Interviewer: Which surface does this minibinder cover on its target, a UpxY family transcription antiterminator?

Designer: A patch of two loops, the neighbouring strands and a short helix. All structures and binding outcomes here are computed, and none has been measured.

Interviewer: The target sequence is MILTSNTDISENNWYAVYTIVRHEKAVYSSLIDKSINTYLPIREVVNRWKDRNKKVLLPLFPGYIFVNFDLKDKLNVLTTKGVVRILGVNGNPTAIPDQQINSIKGLLESNLNYDPYQYLVEGKEVEVINGPLTGSRGKVIERRGQYRLILSVDLIQRAVSVEVDIDDVDLI

The binder starts as QSELEGLSREELIEIFLKMRDGFQDELIARLPEVGEEEAEKVQFEYNKRMLSSLKDFFERNAPGHQDILDLIDSQYVPN

Backbone model:
């Protein structure tokens, strides 16, 4: 067993969970306490106050957390304090491709500088073939002679950007 | 009305969640009319009143189901 296929019967997928704003960390903690696989992407922001630099940890996507679970357990998620809904269509939750979640995780685990960015409907799709983001997929744009990789979570229409060397990506 | 008294805990939770979703649809449809800074306050106050209304409903229609009332109380988020 390669540690995977025997659990496919459980049908765990990533879903976006909308929370009451500024309660993302509390919801995350509650879901973790229930042993539910939860991901809250956090970005570090330096907050300047006079002559001090104070590091603040903010949700990368305000109002959203990501939860990996089997839909037969959806009541456990929906009854968690601060959860508004599980995102989907006509009351049916929509799974997020693992690749989109993994790309965000890879970026945030790197030492690269990134910024929240507008969601792009169009653009050339690429895969990173070199460097710390190898395997990540997204869109590439050129801006003022620099290339930026745009990593998106399509369901929530949110994205982040990071500088990339064009030679490190391939069209897909 | 009295139909709720014979329902299981799980059935009552499903009813609560369906009613909650209906209220949340109304709120979400109205949120674009407010500014981004006000959205948190509006959402917080709306959810507080919504939960109070749902608790009153279940107190009247499912008396003796303290577990659903406790669940509703657990949904209140701190300021």
């Amino acid at each position: 067993m390669i540690l995977t296929s025997n659990t496919d019967i459980s049908e765990n997928n990533w879903y976006a969970v909308y929370t009451i704003v500024r309660h993302e960390k509390a919801v995350y903690s509650s879901l973790i306490d229930k042993s539910i696989n939860t991901y809250l992407p956090i970005r570090e922001v330096v907050n300047r106050w006079k002559d001090r630099n104070k590091k603040v940890l903010l949700p990368l996507f305000p109002g959203y957390i990501f939860v990996n679970f089997d839909l037969k357990d959806k009541l456990n998620v929906l009854t968690t304090k601060g959860v508004v809904r599980i995102l989907g269509v006509n009351g049916n939750p929509t799974a997020i491709p693992d690749q989109q979640i993994n790309s965000i995780k890879g970026l945030l685990e790197s030492n690269l500088n990134y910024d929240p960015y507008q969601y792009l409907v169009e653009g050339k799709e690429v895969e990173v073939i070199n460097g710390p983001l190898t395997g990540s997929r997204g869109k590439v744009i050129e801006r003022r002679g620099q290339y930026r990789l745009i990593l998106s979570v399509d369901l929530i229409q949110r994205a982040v950007s990071v500088e990339v060397d064009i030679d490190d990506v391939d069209l897909i | 009305q009295s139909e709720l008294e014979g329902l299981s805990r799980e059935e009552l939770i499903e009813i609560f969640l369906k009613m909650r979703d209906g209220f949340q649809d109304e709120l979400i449809a109205r949120l674009p009319e407010v500014g981004e800074e006000e959205a948190e306050k509006v959402q917080f106050e709306y959810n507080k009143r919504m939960l109070s209304s749902l608790k009153d409903f279940f107190e009247r229609n499912a008396p003796g189901h303290q577990d659903i009332l406790d669940l509703i109380d657990s949904q209140y988020v701190p300021n």

In the first mutant, Q24T changes a helix 1 glutamine resting on target V84. Is it affinity-enhancing, affinity-reducing or neutral?

Designer: Affinity-enhancing, by prediction, so it becomes the working design. Threonine touches target V84 and R85, and binder D21 gains a salt bridge and backbone hydrogen bond with R85. The shorter side chain may make room for that pairing.

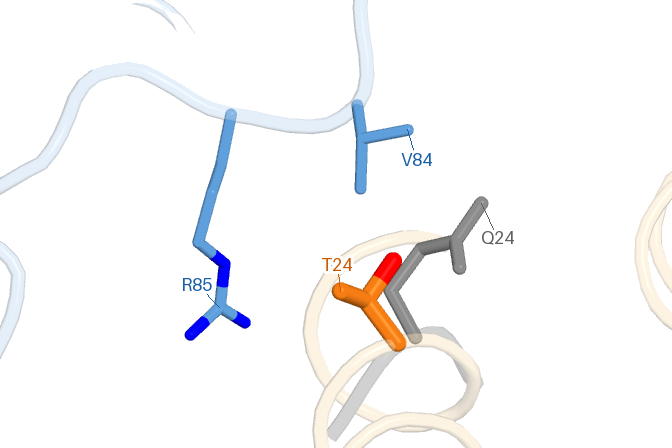
Q24T beside target V84 and R85, with the old side chain gray, the new one orange and target residues blue. Dashes in these pictures mark polar contacts in a single prediction; the text counts only contacts that most of the models share.

Interviewer: Binder V77, in the tail loop, lies against target I20, H23 and K81. Does V77F bind more tightly than the working design?

Designer: No, it is predicted to bind far less tightly, with no reliable pose. The ring probably overfills a space that suits valine.

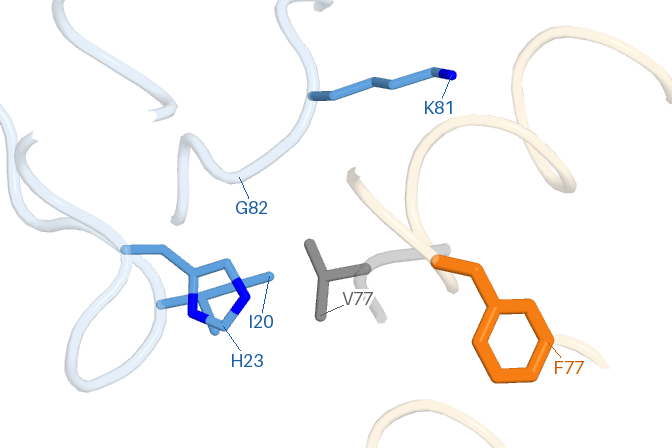
V77F with target I20, H23, K81 and G82.

Interviewer: Binder E14 grazes target L75, Q75 in helix 3 hydrogen-bonds to target T79's backbone, and V77 sits as before. Does E14I/Q75D/V77Q favour binding or disfavour it?

Designer: It strongly disfavours predicted binding, and no convincing complex emerges. Polar replacements may suit this partly greasy surface poorly, but I cannot single one out.

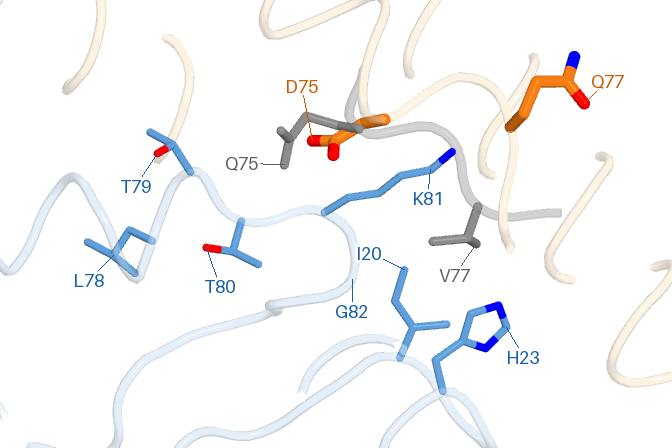
Q75D and V77Q near target I20, H23 and L78 to G82.

Interviewer: In helix 2, Q43 contacts target I20 and V21, hydrogen-bonding to V21's backbone. Tail residue Y76 brushes target K81. Is Q43L/Y76E favourable or unfavourable?

Designer: Very unfavourable in the model, which cannot place the binder confidently. Leucine cannot make that hydrogen bond, though Y76E may contribute too.

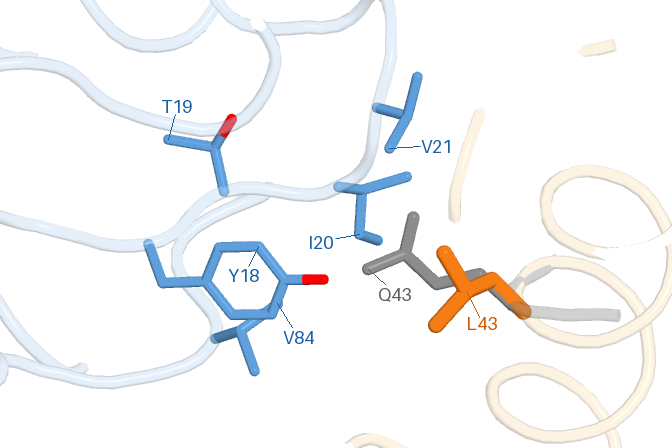
Q43L, laid onto the earlier design's pose, with target Y18 to V21 and V84.

Interviewer: Binder I28 in helix 1 touches target Y18, N47 in helix 2 touches target I20, and Q75 bonds to target T79. Would you expect I28F/N47W/Q75M to loosen the hold?

Designer: No, the predicted hold tightens greatly, and all three carry forward. On the target, F28 reaches Y18 and R85, W47 covers I20 and V84, and M75 lies against T79. Binder F44 also gains target I20 and H23. Burying more nonpolar surface probably helps, though the credit belongs to the set.

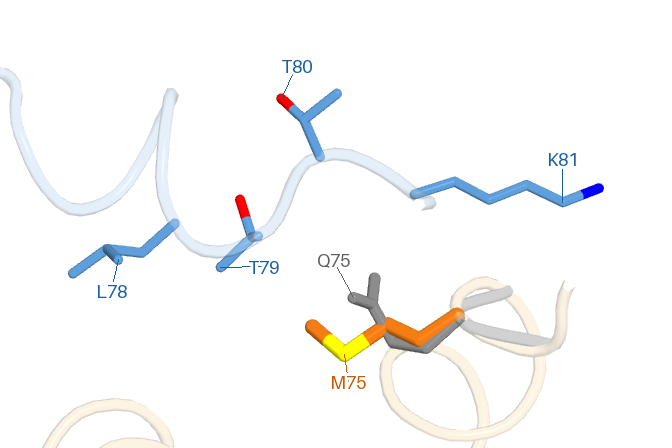
Q75M beside target L78 to K81.

Interviewer: Binder E14 now rests on target L75, while Y76 skims target K81. How would you classify E14H/Y76L?

Designer: As sharply affinity-reducing, by prediction. Both replacements keep much the same contacts, which leaves the drop unexplained.

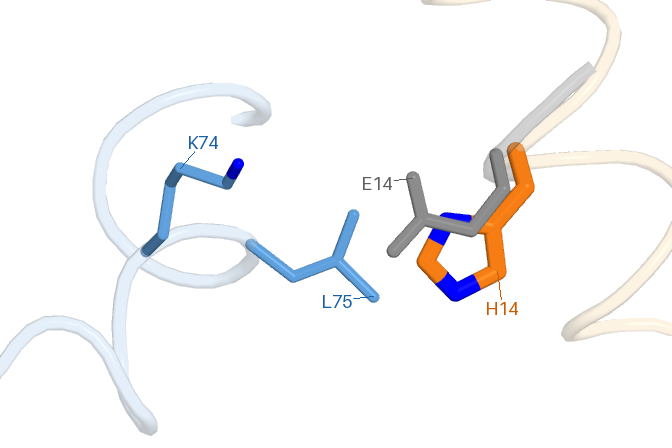
E14H near target K74 and L75.

Interviewer: Helix 1's L17 meets target L78, helix 2's F44 covers target I20, V21 and H23, and V77 occupies its usual spot. Does L17I/F44W/V77H bind more tightly?

Designer: No, much less tightly in the model. I17 keeps L78, but W44 loses V21, and H77 trades its packing for a backbone hydrogen bond to K81. Binder I13 gains target L75, while the D21 salt bridge and hydrogen bonds from binder R20 and P78 disappear. The bulkier rings may shift the fit.

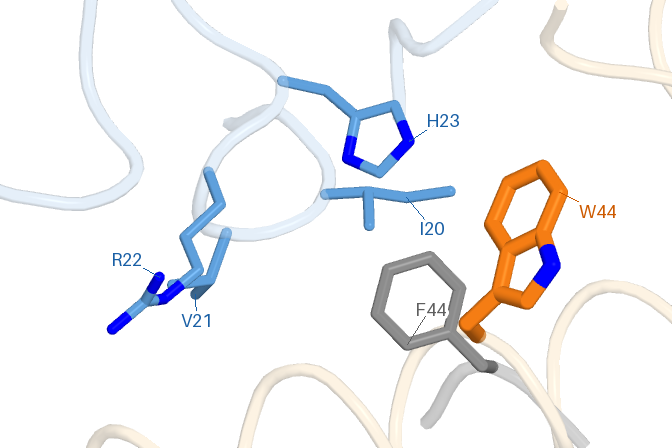
F44W with target I20 to H23.

Interviewer: Q43 still touches target I20 and V21 and bonds to V21's backbone. Does Q43N favour binding?

Designer: It is predicted to disfavour it heavily, leaving no dependable pose. Asparagine keeps the amide but is one carbon shorter, so glutamine's reach seems to matter.

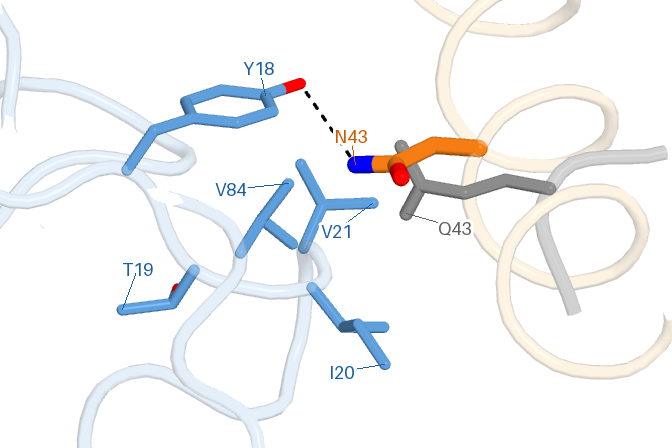
Q43N with target Y18 to V21 and V84.

Interviewer: Helix 3's S74 and the tail's Y76 lightly touch target K81, and P78 makes a backbone hydrogen bond with target H23. Is S74L/Y76F/P78E favourable?

Designer: Unfavourable, according to the prediction. L74 remains peripheral, F76 gains a backbone bond to K81, and E78 keeps the one to H23. The contacts don't explain it, although losing proline could make the tail floppier.

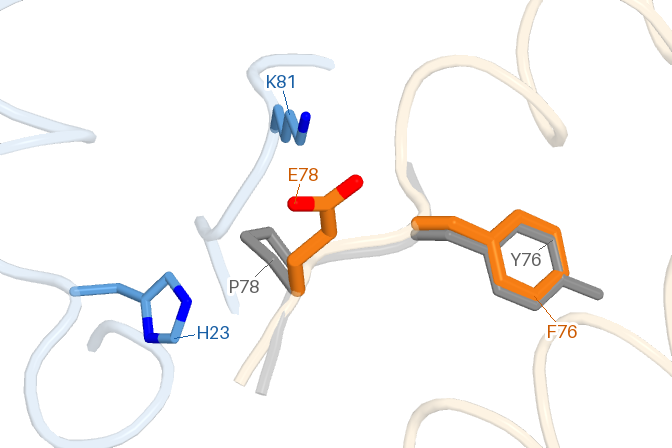
P78E and Y76F near target H23 and K81.

Interviewer: F44 sits on target I20, V21 and H23, and M75 on target T79. Would F44Y/M75I loosen the hold?

Designer: Yes, the computed hold loosens greatly. I75 keeps T79, but Y44 has no lasting target contact. Binder E14, R20 and V77 each lose a contact, while I13 gains one. The added hydroxyl may fit badly here, though M75I could share responsibility.

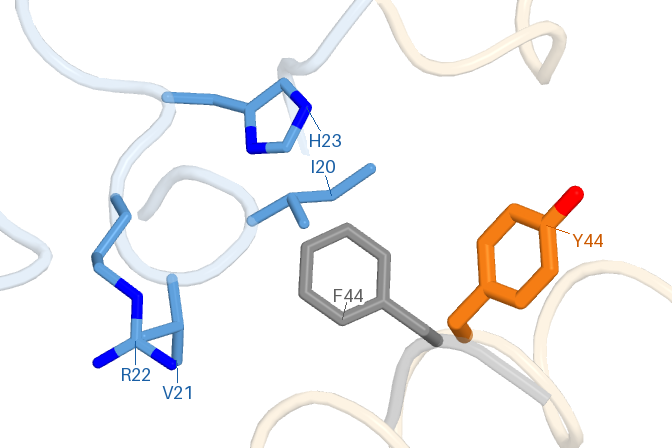
F44Y with target I20 to H23.

Interviewer: In helix 1, E14 contacts target L75, and R20 hydrogen-bonds to the backbone of target L78 and V84. How does E14K/R20K classify?

Designer: As affinity-enhancing in the model, and both join the working design. K14 keeps L75, and K20 bonds to the backbone of target V83 and V84. Binder F28 gains V84 and binder Y46 gains I20 and V84, though P78 loses its hydrogen bond. Lysine's compact tip may allow closer seating, but neither substitution appears alone.

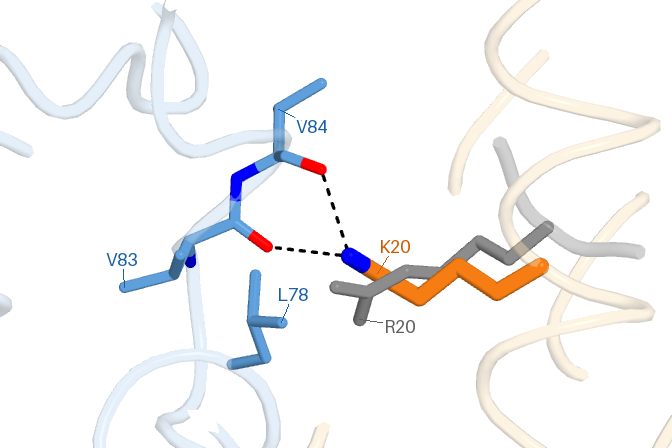
R20K near target L78, V83 and V84.

Interviewer: Helix 1's L31 just reaches target Y18, and helix 3's L71 leans on target T79. Does L31M/L71N bind more tightly?

Designer: No, predicted binding is far weaker, and the pose becomes uncertain. Asparagine may spoil the nonpolar contact with T79, though L31M could also matter.

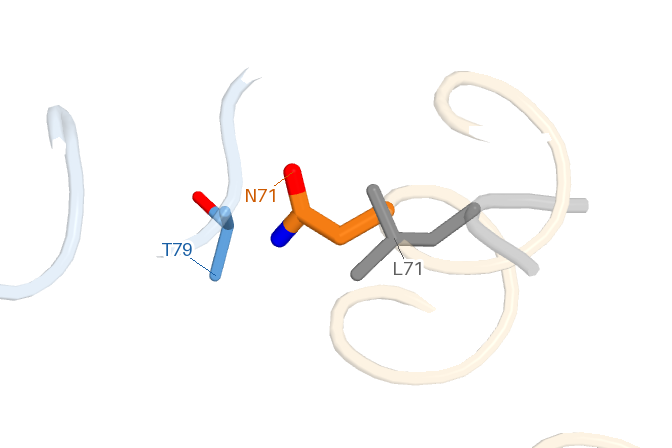
L71N beside target T79.

Interviewer: P32, in helix 1, has no consistent target contact. Does P32E favour or disfavour binding?

Designer: The model says it disfavours it. Glutamate makes no steady contact either. Binder P78 regains its hydrogen bond, but E10 loses target L75, and Y46 loses target I20 and V84. Proline may help indirectly by shaping the helix.

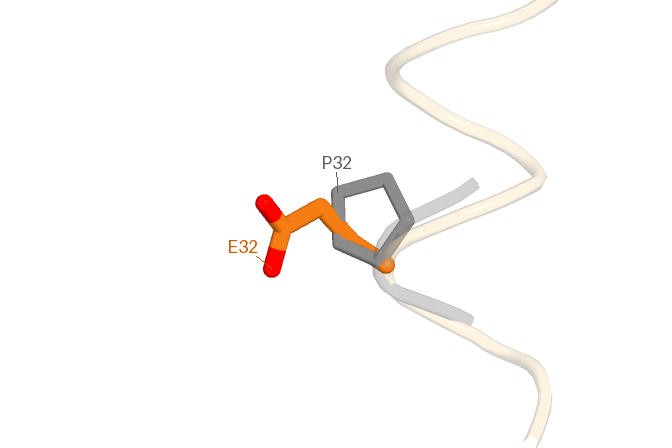
A close-up of P32E, with no target residue near enough to draw.

Interviewer: Helix 1's I13 grazes target T79, and Y76 now has a backbone hydrogen bond with target K81. Is I13V/Y76R favourable or unfavourable?

Designer: Neither; it looks neutral in the prediction, so the working design stays. V13 still grazes T79, R76 only brushes K81, and binder F44 loses target V21. These edge positions seem to tolerate this pair.

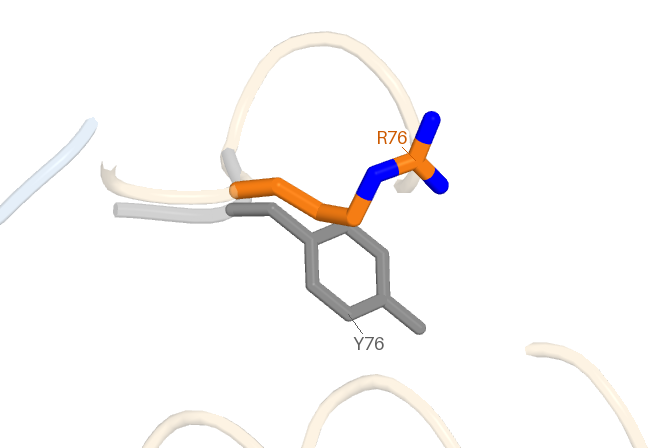
A close-up of Y76R, with no target residue in drawing range.

Interviewer: The binder's terminal N79 hardly touches target R22. Would you expect N79Q to loosen the hold?

Designer: No, the predicted hold is essentially unchanged, and it isn't kept. Glutamine is just as marginal, probably because the chain end is exposed, although binder I13 picks up target L75.

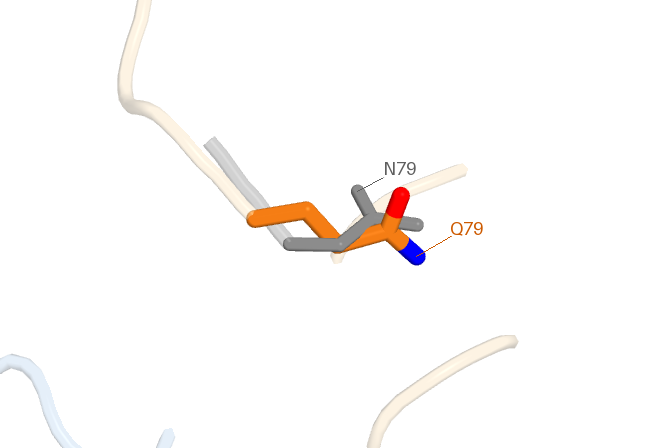
A close-up of N79Q, without any target residue close enough to show.

Interviewer: Which design is best overall?

Designer: The one carrying E14K/R20K/Q24T/I28F/N47W/Q75M, with a confidently modelled interface and far better predicted binding than the start. Its sequence is QSELEGLSREELIKIFLKMKDGFTDELFARLPEVGEEEAEKVQFEYWKRMLSSLKDFFERNAPGHQDILDLIDSMYVPN

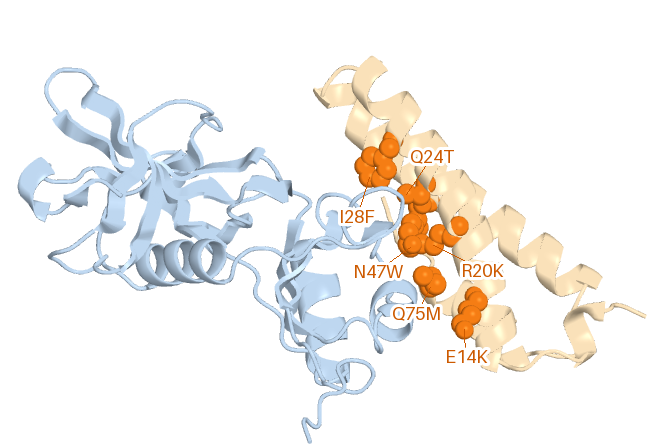
The final complex, with the target pale blue, the binder pale orange and side chains that differ from the start as orange spheres.

Interviewer: What does this target want from a binder?

Designer: The predictions favour aromatic binder residues F28, F44, Y46 and W47 over the target patch around Y18, I20 and V84. They favour nonpolar L17, L71 and M75 against target L78 and T79, with a compact V77 near target H23 and K81.

The preferred polar anchors are binder Q43 and K20, which reach target backbone, D21 and D25, which pair with target R85 beside a small T24, and E40, which pairs with target R22.

On the binder, the predictions argue against shortening Q43, putting a bulky ring at 77 or swapping P32 for glutamate. Enlarging F44 and making position 71 polar also look risky, though those changes appear only in combinations.